Student: The target is a SWIM-type domain-containing protein from Cytophagales: MHIDNFEQHIDTTIIERGFEYFEDDLVKDVEQVDQGEFNAIVTGNDNYEVYIRLDQDANIIEKDCNCPYDWGNTCKHEVALLFHIREHALHKQALSSIELRIMLDELSEEELRDFVFIALKKNHTLREDFTSKFG

The starting minibinder is: SEEQLFVAEALKEYLKVRNFIKANVASMSLEDAIELALDFIEKMMKKAGGKEDQEELTVRLGESLVKQYVKFKKELQ

Predicted starting complex, target first:
């Protein structure tokens, strides 16, 4: 079961209920405790602790929730966190872009030029894009 | 299953439209949001092929797109 296709492996009623939790912003305090490891609190009748672990290929290799639901492999609270993880990967990438901008702004022009020159020598596609844009 | 594949595709398409509405809500009218919701309904109704459960989900999601626009517009305040 992969982060991009988990809906195909879970009962549709559970998917729809988990999606409602995600869309209603009930997935709280999401914390990436290590690469591919996520903790969160999902608010329902009570506050439930949810854990998801992905491998390097983004397969779901571990999931846990302390809710009393015990009727299937995946509960709606785990589904809600799965939707959150998949949707917020783009937001984390944007945040990383801001941090990268800050790092670049701290470099001297000489350091920037030297790095860009080496990168353009090593990466043919990047070189083509560069010459197309500035040539 | 066929039902699971439809739900997955409907929610994926719904989120694409919802995220587009959220990103553009400052410059979007209610009429624009309704048009997007109707386009979503038309697209997913064709894929539902007359299956009642899939048509009901499609209508509910289309209505939710308009409700999301109203929510996002209010949040701009």
């Amino acid at each position: 079961m992969h982060i991009d296709n988990f809906e195909q492996h879970i009962d549709t009623t559970i998917i729809e209920r988990g999606f409602e939790y995600f869309e209603d912003d009930l997935v709280k305090d999401v914390e990436q405790v290590d690469q591919g490891e996520f903790n969160a609190i999902v608010t329902g009748n009570d506050n439930y602790e949810v854990y998801i672990r992905l491998d390097q290929d983004a397969n779901i290799i571990e999931k846990d929730c302390n809710c009393p639901y015990d009727w299937g492999n995946t509960c709606k609270h785990e589904v809600a966190l799965l939707f959150h993880i998949r949707e917020h990967a783009l937001h984390k990438q944007a945040l990383s872009s801001i941090e990268l901008r800050i790092m670049l702004d701290e470099l001297s022009e000489e350091e920037l030029r030297d790095f860009v020159f080496i990168a353009l020598k090593k990466n043919h596609t990047l070189r083509e894009d560069f010459t197309s844009k500035f040539g | 299953s066929e039902e699971q594949l439809f739900v997955a595709e409907a929610l994926k398409e719904y989120l694409k439209v919802r995220n587009f509405i959220k990103a553009n809500v400052a410059s979007m009218s209610l009429e624009d949001a309704i048009e997007l919701a109707l386009d979503f309904i038309e697209k997913m109704m064709k894929k539902a092929g007359g299956k009642e459960d899939q048509e009901e989900l499609t209508v509910r999601l289309g209505e939710s797109l308009v409700k999301q626009y109203v929510k996002f517009k209010k949040e701009l305040q």

Tutor: Every structure and binding outcome here is a computational prediction, and none comes from an assay.

Student: Is the binder's E56->L variant predicted to strengthen or weaken binding?

Tutor: It is predicted to strengthen it, and becomes the current lead. Position 56 sits on the binder's third helix, where neither glutamate nor leucine keeps a steady hold on the target, so the contacts don't explain the gain.

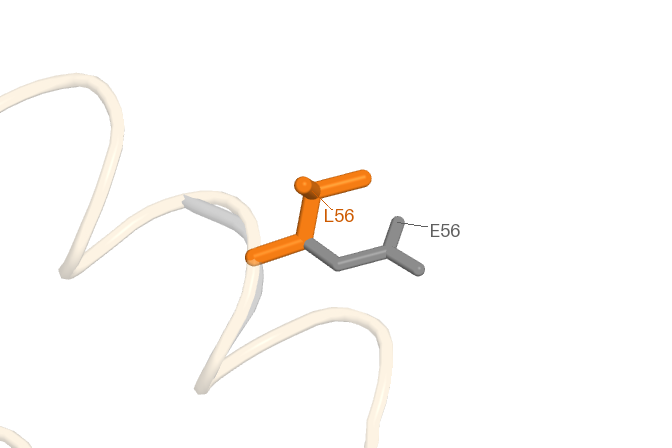
E56->L, with the old binder laid onto the new pose, the old side chain gray and the new one orange; target residues, otherwise blue, are too distant to draw. Here and below, any dashes link polar atoms that lie close in one sampled model; the discussion ignores those that don't recur across predictions.

Student: Could L15->F + Q68->R cost the binder some of its grip?

Tutor: No, the predicted grip tightens, and both mutations are kept. On the first helix, L15 rests against target F19 and E87, while phenylalanine also reaches F22 and F83, plausibly filling an aromatic patch better. On the third helix, Q68 simply leans on target E23, whereas arginine hydrogen-bonds to its backbone and forms salt bridges with E23 and D25. The mutations arrive together, so neither can claim the gain alone.

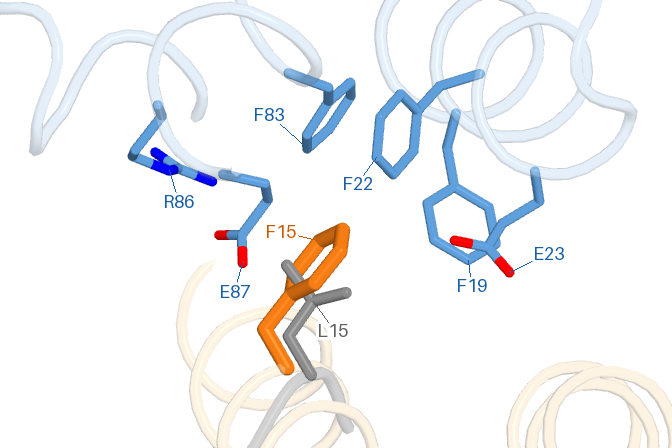
L15->F among target F19, F22, E23, F83, R86 and E87.

Student: Would L57->F be considered an affinity-maturing change?

Tutor: Yes, it is predicted to mature affinity, and it joins the current lead. Both side chains lie against target E16 from the third helix, and binder L11 picks up a contact with target E7. The broader ring may cover the carbon stretch of E16 better.

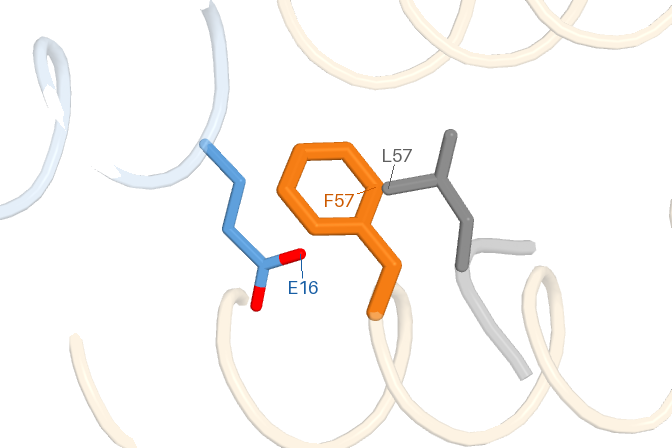
L57->F beside target E16.

Student: How do you evaluate the effect of F57->Y on affinity?

Tutor: Predicted affinity decreases sharply, so F57 stays. Tyrosine meets target E16 as phenylalanine does, leaving the loss unexplained by the contacts. Perhaps the added hydroxyl sheds water without finding a partner, but that is a guess.

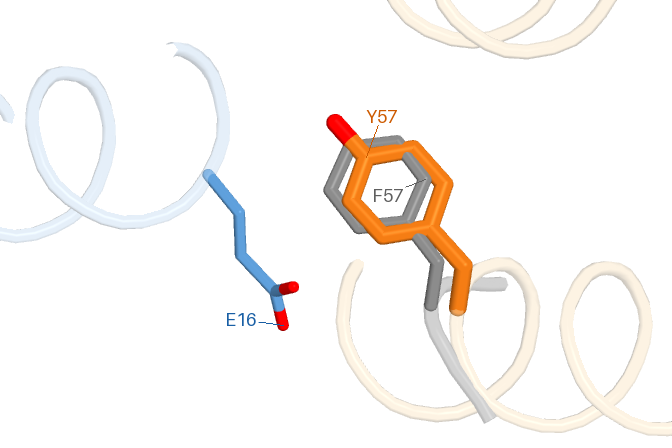
F57->Y beside target E16.

Student: What's the likely effect of F15->M?

Tutor: Likely a large loss in binding. Methionine still touches target F19, F22 and E87 but misses F83. Binder L11 also loses its packing against target E7, and binder R18 against target F22 and E23. A flexible chain seems a poor substitute for a flat, rigid ring among these aromatics, even though it is hydrophobic.

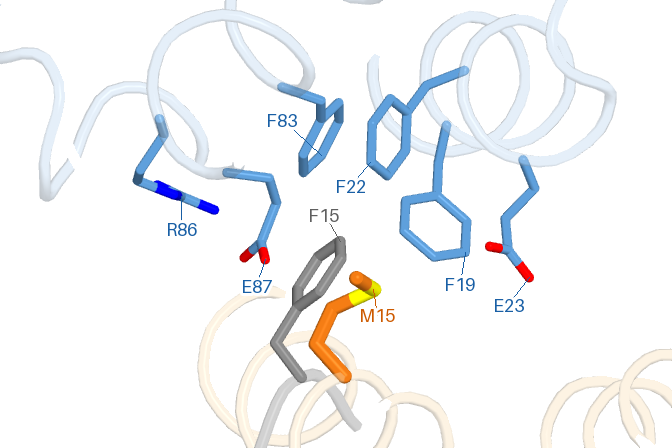
F15->M among target F19, F22, E23, F83, R86 and E87.

Student: Would you expect Y14->D + L61->V to destabilise the complex?

Tutor: Yes, it is likely destabilised severely, and the candidate has no reliable predicted placement. In the current lead, Y14 on the first helix and L61 on the third both press on target F19, and Y14 also touches and hydrogen-bonds to target E23. Shorter side chains would probably uncover F19, and aspartate would put a negative charge near E23. Their shares of the damage can't be separated.

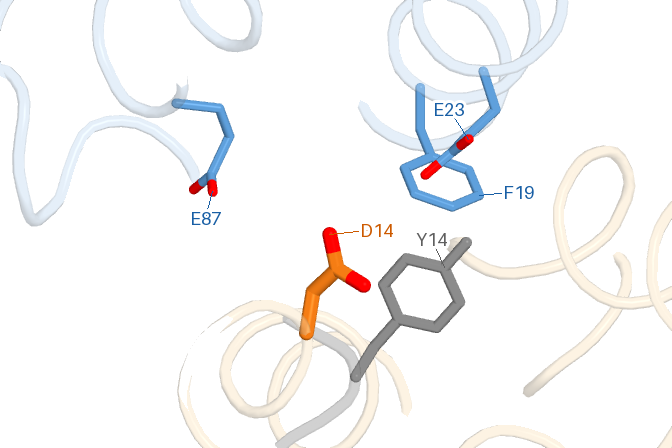
Y14->D, with the variant laid onto the earlier design's pose, near target F19, E23 and E87.

Student: Is K71->F predicted to strengthen or weaken binding?

Tutor: It is predicted to weaken it. K71, on the binder's third helix, forms a salt bridge with target D25 and a hydrogen bond to the backbone of E23. Phenylalanine can make neither and only grazes D25, which suggests that this acidic edge prefers a positive partner.

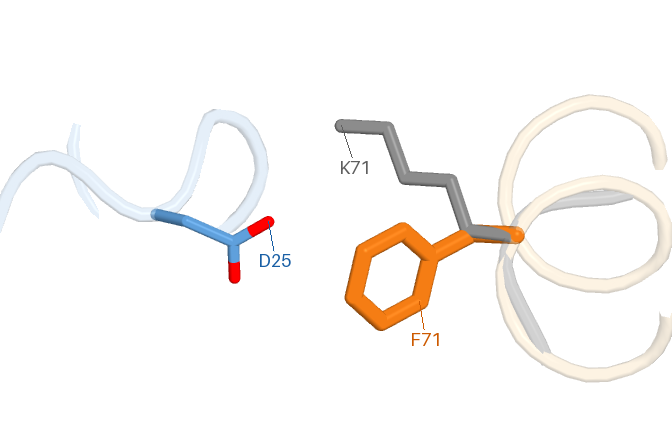
K71->F near target D25, with the old binder laid onto the new pose.

Student: Could Q4->H + A8->L cost the binder some grip?

Tutor: Yes, the modelled grip loosens. Both sit early in the first helix. Histidine keeps glutamine's contacts with target Q8 and T12 and its hydrogen bond to the I10 backbone. Leucine adds target E7 to alanine's contact with Q8. However, binder L5, L11 and S64 lose touch with target Q8, E7 and F19, respectively, so the added bulk may disturb how the binder sits.

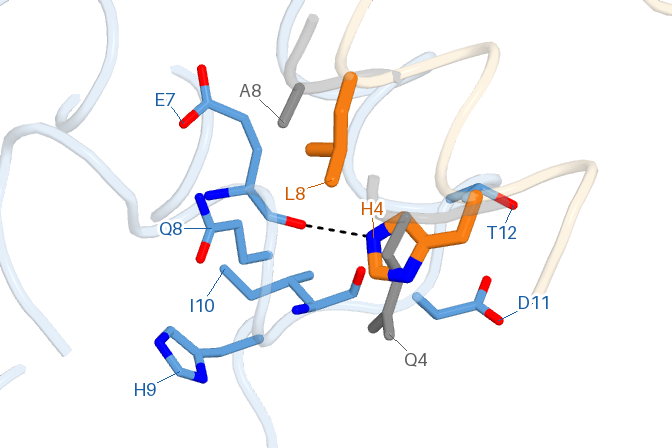
Q4->H + A8->L beside target E7, Q8, H9, I10, D11 and T12.

Student: Would L11->K count as affinity-maturing?

Tutor: No, it erodes predicted affinity badly. From the middle of the first helix, L11 nestles against target E7, F19 and F83. The lysine candidate yields no trustworthy bound arrangement, so its contacts are unknown, but burying a charge beside those phenylalanines is probably costly.

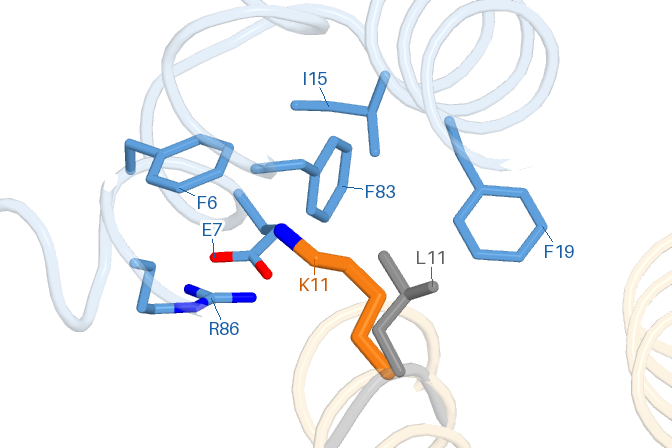
L11->K, with the variant laid onto the earlier design's pose, among target F6, E7, I15, F19, F83 and R86.

Student: Evaluate the effect of F15->Y + R60->Q on affinity.

Tutor: Computed affinity decreases greatly, and where the candidate would sit is uncertain. Binder F15 lies against target F19, F22, F83 and E87, a largely nonpolar setting that may not welcome a hydroxyl. R60, on the third helix, only brushes target E20, though glutamine removes a positive charge near an acidic surface. Either mutation could contribute.

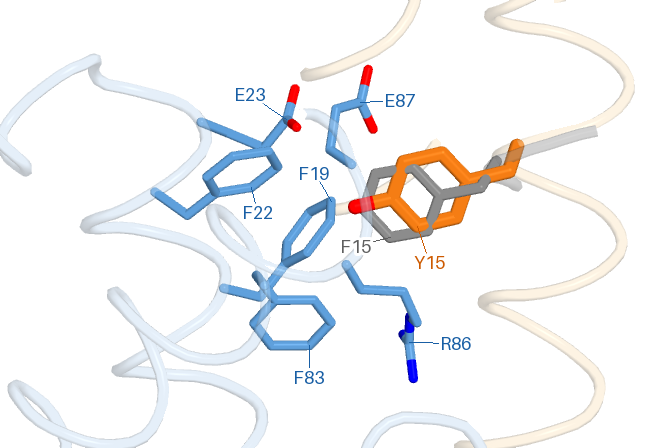
F15->Y among target F19, F22, E23, F83, R86 and E87.

Student: What's the likely effect of R18->H?

Tutor: Likely a heavy loss in binding, with no dependable model of the complex. R18, on the first helix, lies along target F22 and E23 and forms a salt bridge with E23. Histidine is shorter and mostly neutral, so it probably cannot supply the same reach and charge.

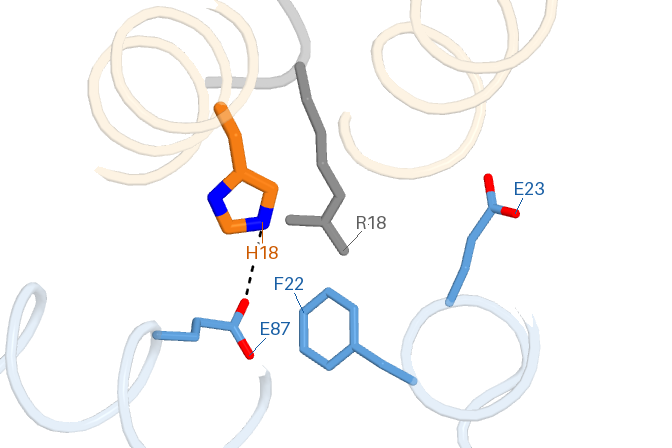
R18->H near target F22, E23 and E87.

Student: Would you expect F15->R to destabilise the complex?

Tutor: Yes, it is likely destabilised a great deal, and no clear binding position emerges. Arginine might look like a partner for target E87, but the ring it replaces also serves target F19, F22 and F83. I infer that a nearby acid cannot repay the cost of putting a charge into that patch.

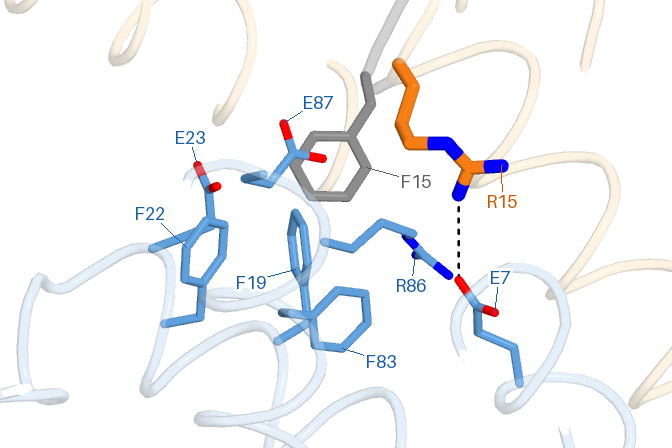
F15->R among target E7, F19, F22, E23, F83, R86 and E87.

Student: Is R60->N + K71->R predicted to strengthen or weaken binding?

Tutor: Neither; predicted binding stays about the same, and the current lead stands. Asparagine gives up R60's faint contact with target E20. Arginine at 71 keeps lysine's bonds to target D25 and the E23 backbone, and adds a salt bridge with D24. The effects may both be small, or they may cancel.

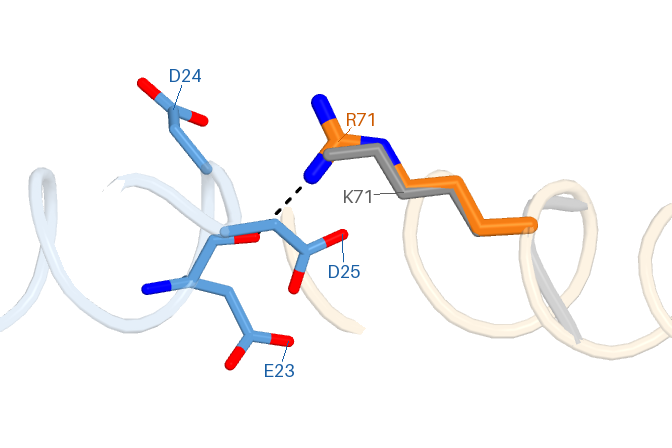
K71->R near target E23, D24 and D25, with the old binder laid onto the new pose.

Student: Could S64->G + R68->H cost the binder some of its grip?

Tutor: Yes, the predicted grip loosens greatly. Glycine loses serine's contact with target F19 and may make the third helix less stable. Histidine touches and hydrogen-bonds to target E23, but lacks arginine's salt bridges with E23 and D25. Binder L11 and R18 lose some packing too. This candidate doesn't tell us which mutation matters more.

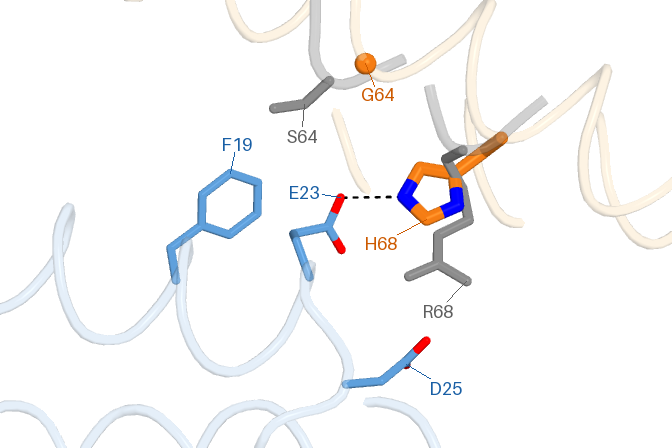
S64->G + R68->H near target F19, E23 and D25.

Student: Would Q54->R + S64->Y be considered affinity-maturing?

Tutor: Yes, the pair matures predicted affinity, and this candidate becomes the current lead. Both positions are on the third helix. Where serine touches only target F19, tyrosine spreads across F19, E20, E23 and D24 and hydrogen-bonds to D24. Binder K67 gains a salt bridge with target D24, although binder K71 loses its backbone hydrogen bond and R18 its contact with target F22.

Position 54 has no lasting contact before or after. That makes tyrosine the more visible explanation, but arginine's charge could also help near an acidic target.

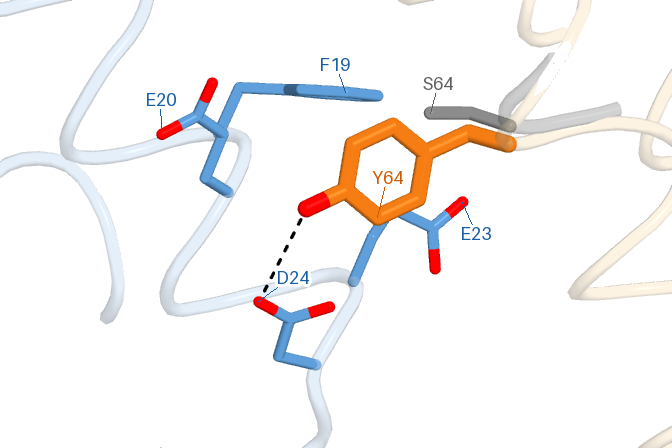
S64->Y against target F19, E20, E23 and D24.

Student: How do you evaluate the effect of R68->M?

Tutor: There is no discernible effect on predicted affinity, so R68 stays. Methionine still lies against target E23 but gives up the backbone hydrogen bond and the salt bridges with E23 and D25. With binder Y64 present, a long side chain that packs there seems enough. Salt bridges can be worth little when water competes for the same charges.

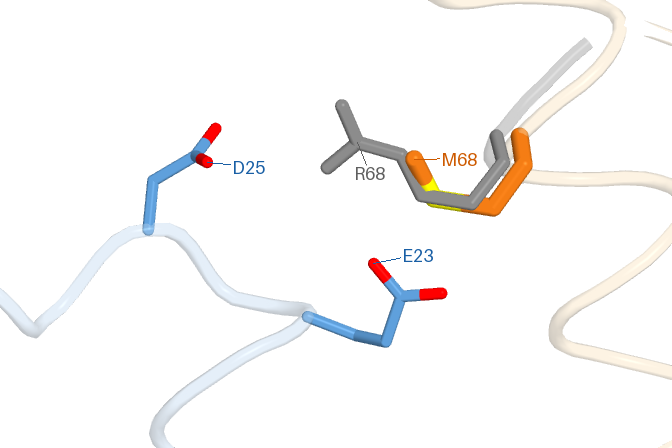
R68->M near target E23 and D25.

Student: What's the likely effect of E35->K + T58->I?

Tutor: Likely no real change, and neither is kept. Position 35 on the second helix and position 58 on the third make no persistent contact with the target in either form. Making the binder more positive away from the interface brings no evident benefit in this pairing.

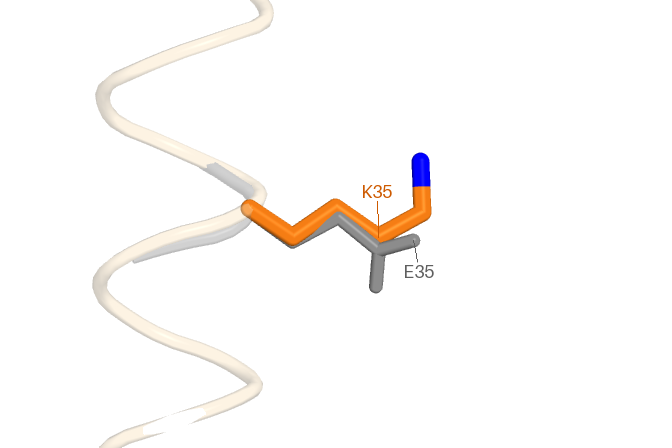
E35->K, with no target residue near enough to draw.

Student: Would you expect F15->Y + R60->Y to destabilise the complex?

Tutor: Yes, it is likely destabilised. Y15 keeps phenylalanine's partners and adds packing and a hydrogen bond with target E23. R60, which forms a salt bridge with target E20 in the current lead, gives way to a tyrosine that touches and hydrogen-bonds to it. Binder N19 gains a hydrogen bond to target E87.

Against that, binder Y64 loses contact with target E20, and binder K67 and R68 lose their salt bridges to target D24 and D25. The new hydrogen bonds apparently don't cover the costs, though neither mutation can be singled out.

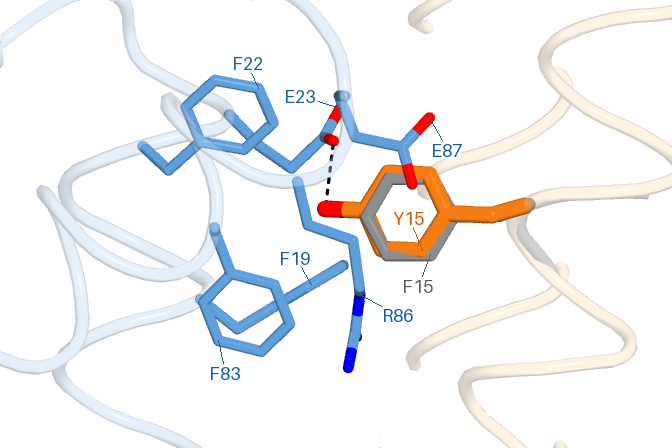
F15->Y among target F19, F22, E23, F83, R86 and E87.

Student: Is R18->Y predicted to strengthen or weaken binding?

Tutor: It is predicted to weaken it. Tyrosine rests on target F22 and E23 and hydrogen-bonds to H88, and binder N19 and K71 gain hydrogen bonds too. But arginine's salt bridge with target E23 goes, as does binder K67's with target D24. Together with the histidine candidate, this suggests that positive charge matters at 18.

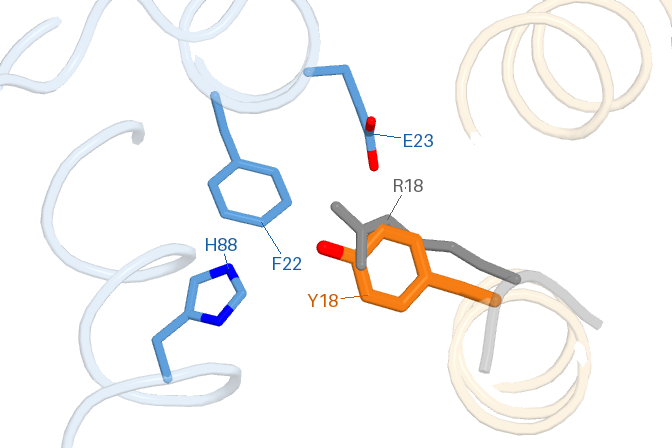
R18->Y near target F22, E23 and H88.

Student: Which design comes out best overall?

Tutor: The one carrying L15->F + Q54->R + E56->L + L57->F + S64->Y + Q68->R. It is predicted to bind far better than the starting design, and its interface is modelled with confidence.

Its sequence is: SEEQLFVAEALKEYFKVRNFIKANVASMSLEDAIELALDFIEKMMKKAGGKEDRELFTVRLGEYLVKRYVKFKKELQ

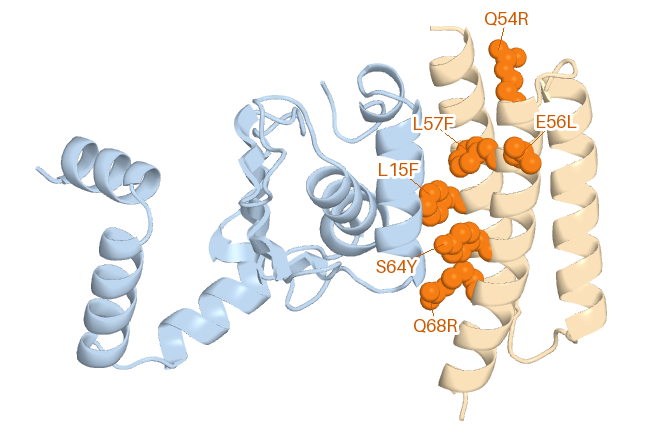
The whole final complex, with the target pale blue, the binder pale orange and the side chains that differ from the start as orange spheres.

Student: So what does this target want from a binder?

Tutor: The predictions favor a nonpolar centre over target F19, F22 and F83, surrounded by partners for the neighbouring acids. On the binder's first helix, that means leucine at 11, phenylalanine at 15 and arginine at 18, with Y14 spanning target F19 and E23.

On the third helix, they favor phenylalanine at 57 against target E16 and a positive side chain at 71 facing target D25. Binder L61 and Y64 help cover target F19, with Y64 also bonding to target D24, though their support comes from paired mutations. Binder position 68 accepts methionine as well as arginine, and leucine at 56 is favored for reasons the contacts don't reveal.

They disfavor positive charge at binder 11 or 15, methionine at 15, a hydroxyl on the ring at 57, and rings in place of the charges at 18 and 71. Paired mutations also counsel caution with tyrosine at 15, extra bulk at 4 and 8, and smaller side chains at 14, 61 and 64. A new contact has to be weighed against whatever it displaces elsewhere in the interface.